User: A histidine on a strand, with helices nearby, marks this site on an Agaricomycetes glutathione peroxidase. The binder is a nanobody, numbered sequentially rather than by an antibody scheme.

Target: MGTNSSRAKGVPEGVSVQEYIDSLVNEHTITVFSKSYCPYCRSAKSLLQKEYADQDIEIVELDQLEDGSTIQDALEDKTGQRTVPNIFVKKQHIGGNDDTQAAHRAGKLKELLAV

Starting binder: QVQLVESGGGSVQAGGSLRLSCAASGTISKLDIMGWFRQAPGKEREGVAALKVSIDLAYYADSVKGRFTVSLDNAKNTVYLQMNSLKPEDTALYYCAANKRYIGDYSRKESYKYWGQGTQVTVSA

This is the structural model for those sequences.
């Protein structure tokens, strides 16, 4: 039996999970916490990558990280939302796929991105 | 604890307008979702409109889009529902609802911890 490749950790050594989330949200214009197999995550990513392609979009696939569930728990502590996708634009919590689609249709994402 | 008090209900003829108010008071920390539900006789309570306060994002049920507008006065901690082009089927008891955190789905009653006692809206033909 060969050695299984372990998934990478998302959270750097010596950094709290809250600090990790905050750094991503603060360093990137759009941050998407996602799971690669989730249809709602795919839908939100498709919208963002199509309509906001000129923006800095950071996507974190939690299912591909060793500490993905720990990050997800911390997202719930931060926002009240445990579900994916969990989306931030210009440091503001938007919500999930339905919220992101609604914010797009209402012009709120463009408004947030206009400086 | 948060208390919600609705006002502005009443009777109006079809095509008319009303503005409902919902004042939040008590041990208020930031509310992030404030919304309106309604319940007509013999029907289940349904979500009508809501505002995600942190990003000023409004949600509307399909049955009221273009006729109703939700807004917030932060200084007064008061959410409004402007109801235009009212129809007899808008007749219901209207409830204000709120929560400190938005957990998704504005139309689900489980998204809201605090509830008002309701204000009656009656629209006559």
């Amino acid at each position: 039996m060969g050695t299984n490749s372990s998934r990478a950790k998302g959270v750097p050594e010596g950094v709290s999970v809250q600090e990790y989330i905050d750094s991503l949200v603060n360093e990137h214009t759009i941050t998407v916490f996602s799971k690669s197999y989730c249809p709602y995550c795919r839908s939100a990513k498709s919208l963002l990558q199509k309509e906001y392609a000129d923006q800095d979009i950071e996507i974190v696939e939690l299912d591909q990280l060793e500490d993905g569930s720990t990050i997800q728990d911390a997202l719930e502590d931060k926002t009240g939302q445990r579900t994916v996708p969990n989306i931030f634009v210009k440091k503001q919590h938007i919500g999930g796929n339905d919220d992101t689609q609604a914010a797009h249709r209402a012009g709120k994402l463009k408004e947030l991105l206009a400086v | 604890q948060v208390q919600l008090v609705e006002s502005g209900g009443g009777s109006v003829q079809a095509g008319g307008s009303l503005r409902l108010s919902c004042a939040a008071s008590g041990t208020i920390s930031k509310l992030d979702i404030m919304g309106w539900f309604r319940q007509a006789p013999g029907k289940e309570r349904e979500g009508v409109a809501a505002l995600k306060v942190s990003i000023d994002l409004a949600y509307y049920a399909d049955s009221v889009k273009g006729r109703f507008t939700v807004s917030l006065d932060n200084a007064k901690n008061t959410v409004y529902l402007q109801m235009n082009s009212l129809k007899p089927e808008d007749t219901a008891l209207y409830y204000c609802a709120a929560n400190k955190r938005y957990i998704g789905d504005y139309s689900r009653k489980e998204s809201y911890k605090y509830w008002g006692q309701g204000t009656q809206v009656t629209v006559s033909a």

Advisor: All structures and binding effects here are predicted, not measured.

User: The first step is Lys52→Ala, Tyr59→Glu, Arg101→Lys and Tyr102→Gly. In CDR2, Lys52 hydrogen-bonds to target His93 and Tyr59 to target Asp99; in CDR3, Arg101 bonds to target Asp77 and Tyr102 to Asp99. Which binds more strongly, variant or starting baseline?

Advisor: The baseline is predicted to, by far. The variant has no reliable pose, perhaps because both tyrosine hydroxyls vanish and glutamate faces an acidic residue.

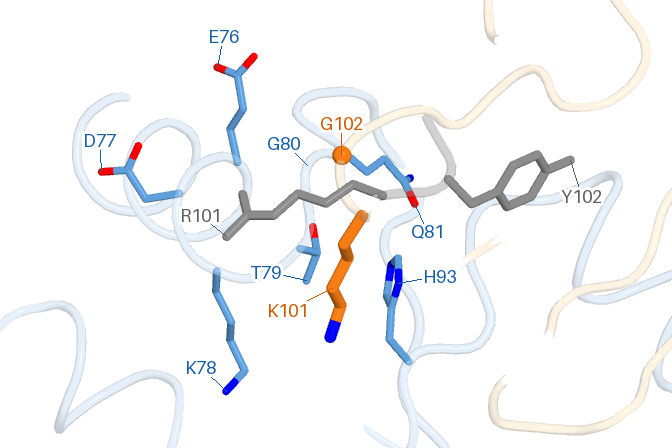
Arg101→Lys and Tyr102→Gly overlaid on the earlier pose near target Asp77 and Gly80, with old side chains gray, new orange and target residues blue. Each close-up shows one of several predicted models, with close polar atoms joined by dashes; the description keeps to bonds found in a majority of the models.

User: Next are Asp32→Tyr in CDR1, Asp56→Glu, Ala58→Pro and Arg108→Lys. Only Asp56 has steady contacts, including a salt bridge to target Lys108. Should this bind worse?

Advisor: No, it should bind better, and becomes the baseline. Tyr32 lies against target Gly80, Gln81 and His93, hydrogen-bonding to Gln81. That added surface may outweigh the lost salt bridge and Arg101's lost contacts, though no substitution is isolated.

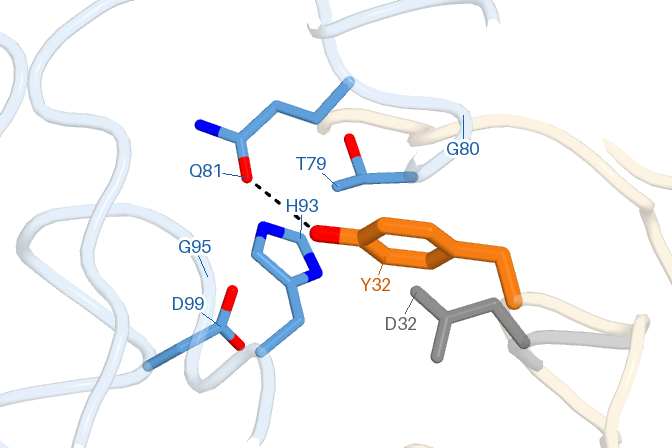
Asp32→Tyr near target Gly80, Gln81 and His93, with the old binder overlaid on the new pose.

User: Rate Leu57→Phe, Tyr59→Ser, Lys100→His and Tyr102→Met. Leu57 rests on target Ala102 and Ala103, Tyr59 bonds to Asp99, Lys100 grazes Gly80, and Tyr102 meets Gly80 and Gln81.

Advisor: Very harmful, the predictions suggest, with no dependable pose. Serine probably cannot reach Asp99, and phenylalanine may crowd the helix.

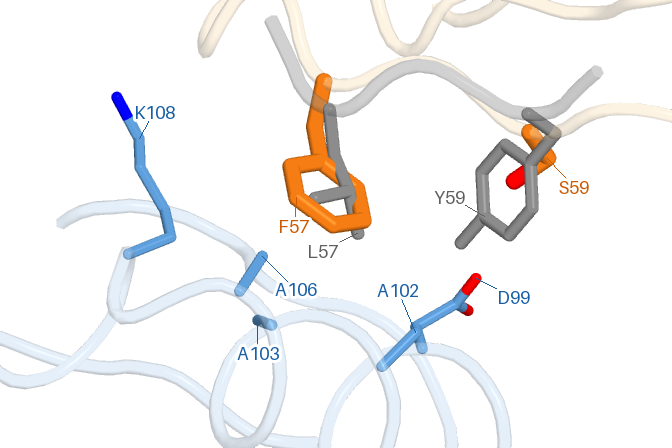
Leu57→Phe and Tyr59→Ser near target Asp99, Ala102 and Ala103.

User: Would Tyr32→Arg, Ile55→Val, Arg101→Leu and Tyr102→Leu compromise the hold? Both tyrosines touch target Gln81, Ile55 lies against target Gln92, Ile94 and Lys108, and Arg101 now pairs with target Glu76.

Advisor: Yes, severely in the model, which cannot place the variant confidently. Leucine cannot form that salt bridge, and losing both rings probably costs packing.

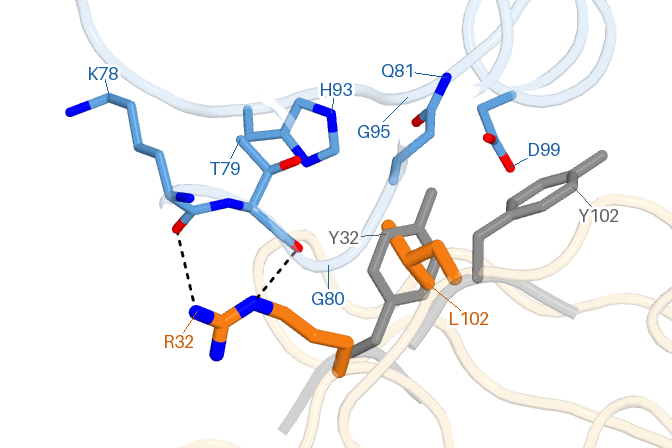
Tyr32→Arg and Tyr102→Leu near target Gly80, Gln81 and His93.

User: Assuming Lys52→His, Ile55→Tyr and Tyr102→Leu were built, would that beat the baseline? Lys52 bonds to target His93, Ile55 covers Ile94, and Tyr102 bonds to Gly80 backbone to backbone.

Advisor: Probably not; it is predicted to fall far short, with its pose unresolved. Tyrosine may be too bulky for Ile55's spot.

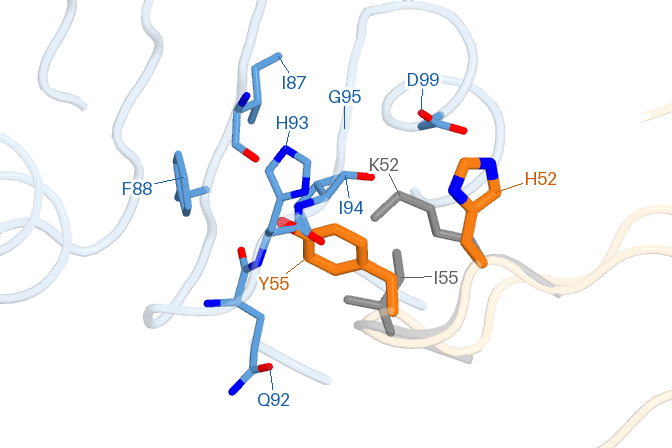
Ile55→Tyr and Lys52→His overlaid on the earlier pose near target Gln92, His93 and Ile94.

User: With Lys30→Ser, Lys52→Asn and Ser111→Asn, would binding suffer? Only Lys52 has steady contacts, bonding to target His93's backbone and side chain.

Advisor: No, predicted binding improves, and this becomes the baseline. Asn52 only brushes His93 and Ile94. Tyr32 gives up its Gln81 bond and takes over bonding to His93, while Ile55 gains target Leu112. The shorter side chain may make room for the tyrosine.

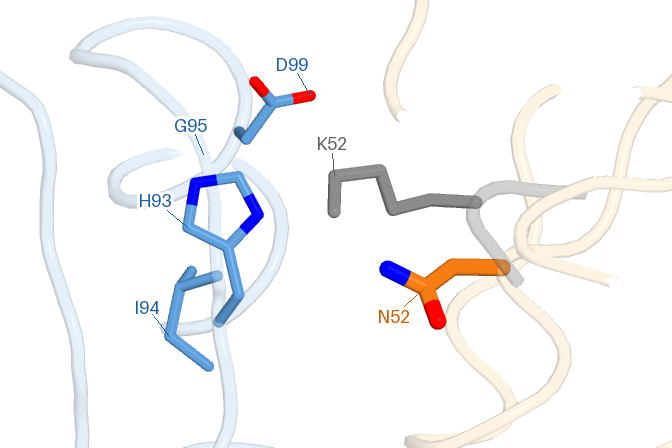
Lys52→Asn near target His93 and Ile94.

User: Rank Ile33→Ala, Met34→Val, Ile103→Pro and Ser107→Gly against the baseline. None of these residues steadily touches the target.

Advisor: The variant appears stronger in the predictions and is carried forward. The new residues make no steady contacts either, so contacts don't explain the gain. Proline might stiffen CDR3 beside Tyr102.

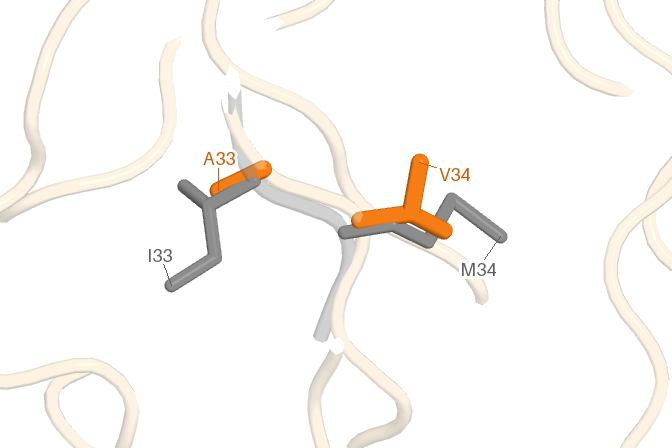
Ile33→Ala and Met34→Val, with no target residue close enough to draw.

User: Should Tyr32→Asn, Asn52→Lys, Asp105→Ser and Asn111→Ser bind worse? Tyr32 bonds to and lies against target His93, Asn52 skims it, and the others lack steady contacts.

Advisor: Yes, predicted binding is worse. Lys52 regains His93's backbone, but Asn32 holds nothing, Ile55 loses Ile94, and Tyr102 loses a backbone bond to target Thr79. Lysine's bond seemingly cannot make up for these losses.

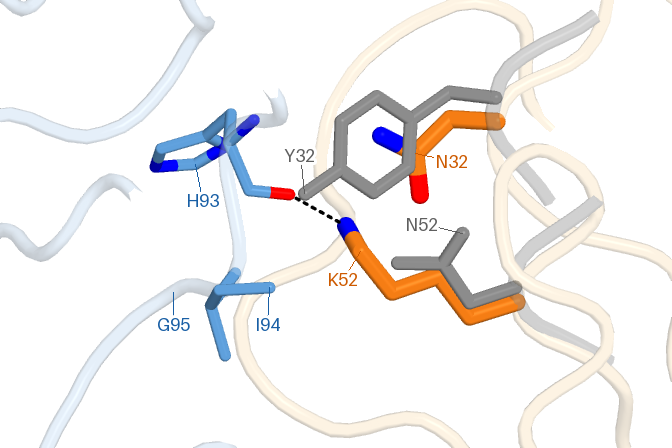
Tyr32→Asn and Asn52→Lys near target His93 and Ile94.

User: Rate Leu57→Ser, Tyr59→Thr and Arg101→Phe. Leu57 touches target Ala102, Ala103 and Lys108, Tyr59 bonds to Asp99, and Arg101 to the backbone of Glu76 and Asp77.

Advisor: Most likely very harmful, with no trustworthy pose computed. Phenylalanine's ring cannot donate hydrogen bonds to backbone carbonyls, and serine probably leaves the alanines uncovered.

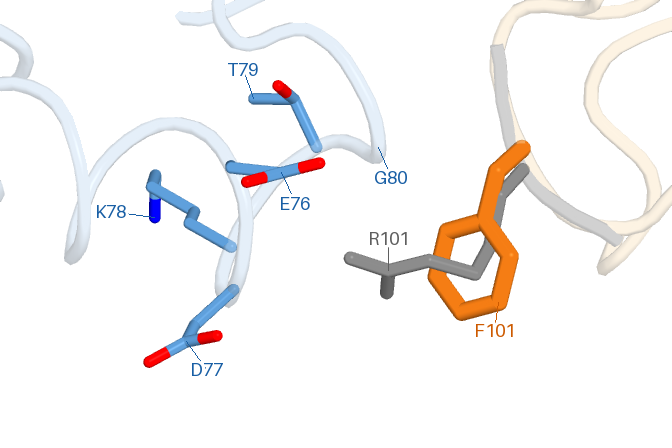
Arg101→Phe overlaid on the earlier pose near target Glu76 and Asp77.

User: Would Asn52→Tyr, Ile55→Val, Leu57→Lys and Tyr59→Arg compromise the hold? Asn52 skims target His93, Ile55 meets Ile94 and Leu112, Leu57 the alanines and Lys108, and Tyr59 bonds to Asp99.

Advisor: Yes, the modelled hold is far weaker and the pose uncertain. Lysine would bring positive charge onto a nonpolar patch beside target Lys108, plausibly a poor match.

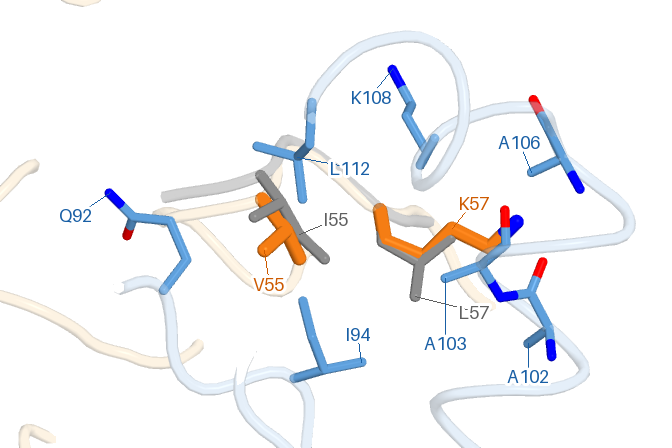
Ile55→Val and Leu57→Lys overlaid on the earlier pose near target Ile94, Ala103 and Lys108.

User: Would Tyr32→Asn, Glu56→Tyr, Leu57→Val and Arg101→Asn beat the baseline? Tyr32 holds target His93, Glu56's backbone now bonds to Lys108, Leu57 covers the alanines, and Arg101 reaches Glu76 and Asp77.

Advisor: Probably not; it is expected to trail badly, and no clear pose emerges. Three side chains shorten, likely pulling back from their partners.

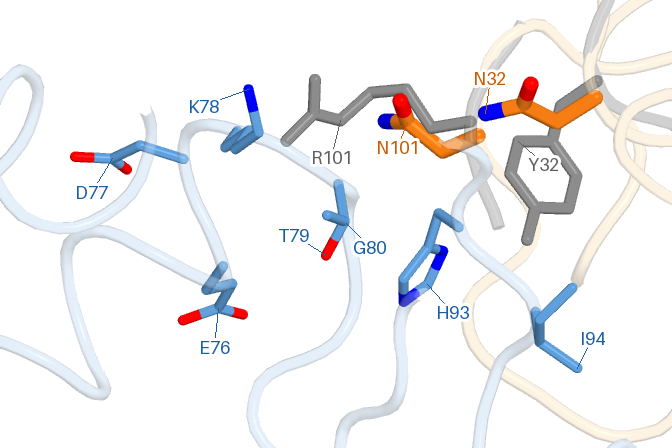
Arg101→Asn and Tyr32→Asn overlaid on the earlier pose near target Asp77 and His93.

User: With Asn52→Ile, Glu56→Asp, Tyr59→Asn and Tyr102→Thr, would binding suffer? Asn52 grazes target Ile94, Glu56 bonds to Lys108, and both tyrosines bond to Asp99, with Tyr102 also contacting Thr79, Gly80, Gln81, His93 and Gly95.

Advisor: Yes, predicted binding suffers greatly, without a convincing pose. Asparagine and threonine can hydrogen-bond but probably lack tyrosine's reach and broad face.

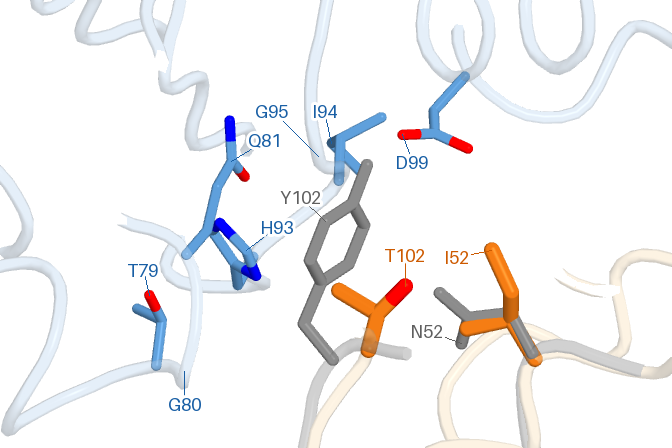
Tyr102→Thr and Asn52→Ile overlaid on the earlier pose near target His93, Gly95 and Asp99.

User: Rank Tyr32→Trp, Ile55→Arg and Arg101→Tyr against the baseline. The old residues engage target His93, Ile94 and Asp77, respectively.

Advisor: The baseline is predicted to bind far more strongly; the variant's placement is unreliable. Tryptophan lacks the hydroxyl, and arginine probably suits Ile55's greasy surroundings poorly.

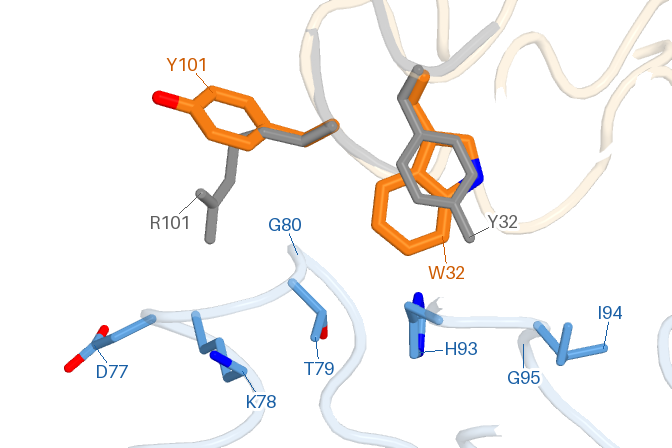
Arg101→Tyr and Tyr32→Trp overlaid on the earlier pose near target Asp77 and His93.

User: Should Glu56→Ile, Tyr59→Ala and Tyr102→Leu bind worse? Glu56's backbone bonds to target Lys108, and both tyrosines to Asp99.

Advisor: Yes, far worse by prediction, with no settled pose. Neither alanine nor leucine offers Asp99 a side-chain donor, which may be the main cost.

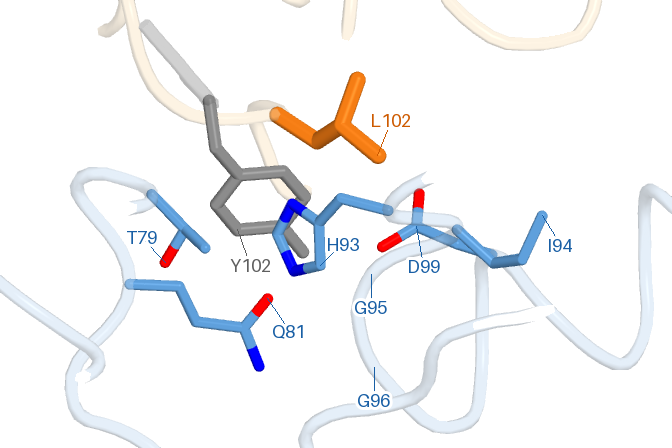
Tyr102→Leu near target Gln81, His93 and Asp99.

User: Rate Tyr32→Thr, Glu56→Gln, Leu57→Tyr and Tyr106→Phe. In order, the old residues hold target His93, bond to Lys108, cover the alanines and graze Asp99.

Advisor: Strongly harmful, the model suggests, and the pose is doubtful. Threonine may fall short of His93, while tyrosine may overfill Leu57's place.

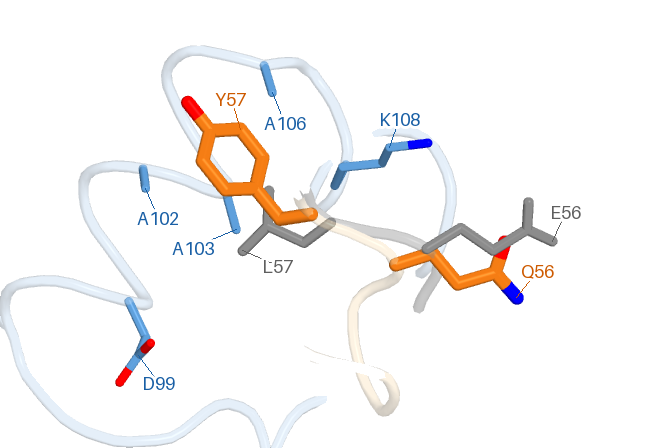
Leu57→Tyr and Glu56→Gln near target Ala102, Ala103 and Lys108.

User: Would Tyr32→Arg, Asn52→Lys, Glu56→Arg and Gly107→Leu compromise the hold? Tyr32 and Asn52 meet target His93, Glu56 bonds to Lys108, and Gly107 has no steady contact.

Advisor: Yes, the predicted hold weakens sharply, leaving no credible pose. The ring against His93 goes, and added positive charge may repel target Lys108.

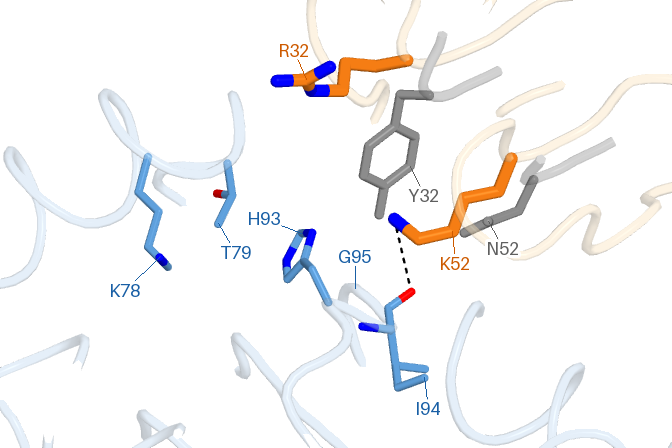
Tyr32→Arg and Asn52→Lys near target His93 and Ile94.

User: Which design is best overall, and what does this target want?

Advisor: The baseline from step seven, which also carries the substitutions of steps two and six. It has a confidently modelled interface and is predicted to bind far better than the start.

Final binder: QVQLVESGGGSVQAGGSLRLSCAASGTISSLYAVGWFRQAPGKEREGVAALNVSIELPYYADSVKGRFTVSLDNAKNTVYLQMNSLKPEDTALYYCAANKRYPGDYGKKENYKYWGQGTQVTVSA

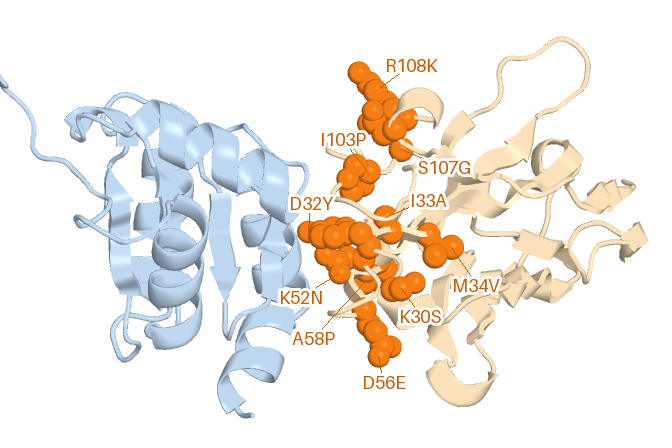
The final complex, target pale blue and binder pale orange, with side chains that differ from the start as orange spheres.

The predictions favor tyrosine at binder position 32, offering a ring and hydrogen bonds to target His93, and tyrosines at 59 and 102, both donating to target Asp99, with Tyr102 also spanning the Gly80 loop and nearby strand. They favor arginine at 101 for the backbone of target Glu76 and Asp77, and medium aliphatic side chains in CDR2: Ile55 against target Ile94 and Leu112, and Leu57 against Ala102 and Ala103. Position 56 bonds through its backbone, and a modest asparagine suffices at 52.

Substitutions always came in groups, so individual contributions are inferred. Still, the predictions argue against replacing those three tyrosines or Arg101, and against shrinking, enlarging or charging Ile55 and Leu57.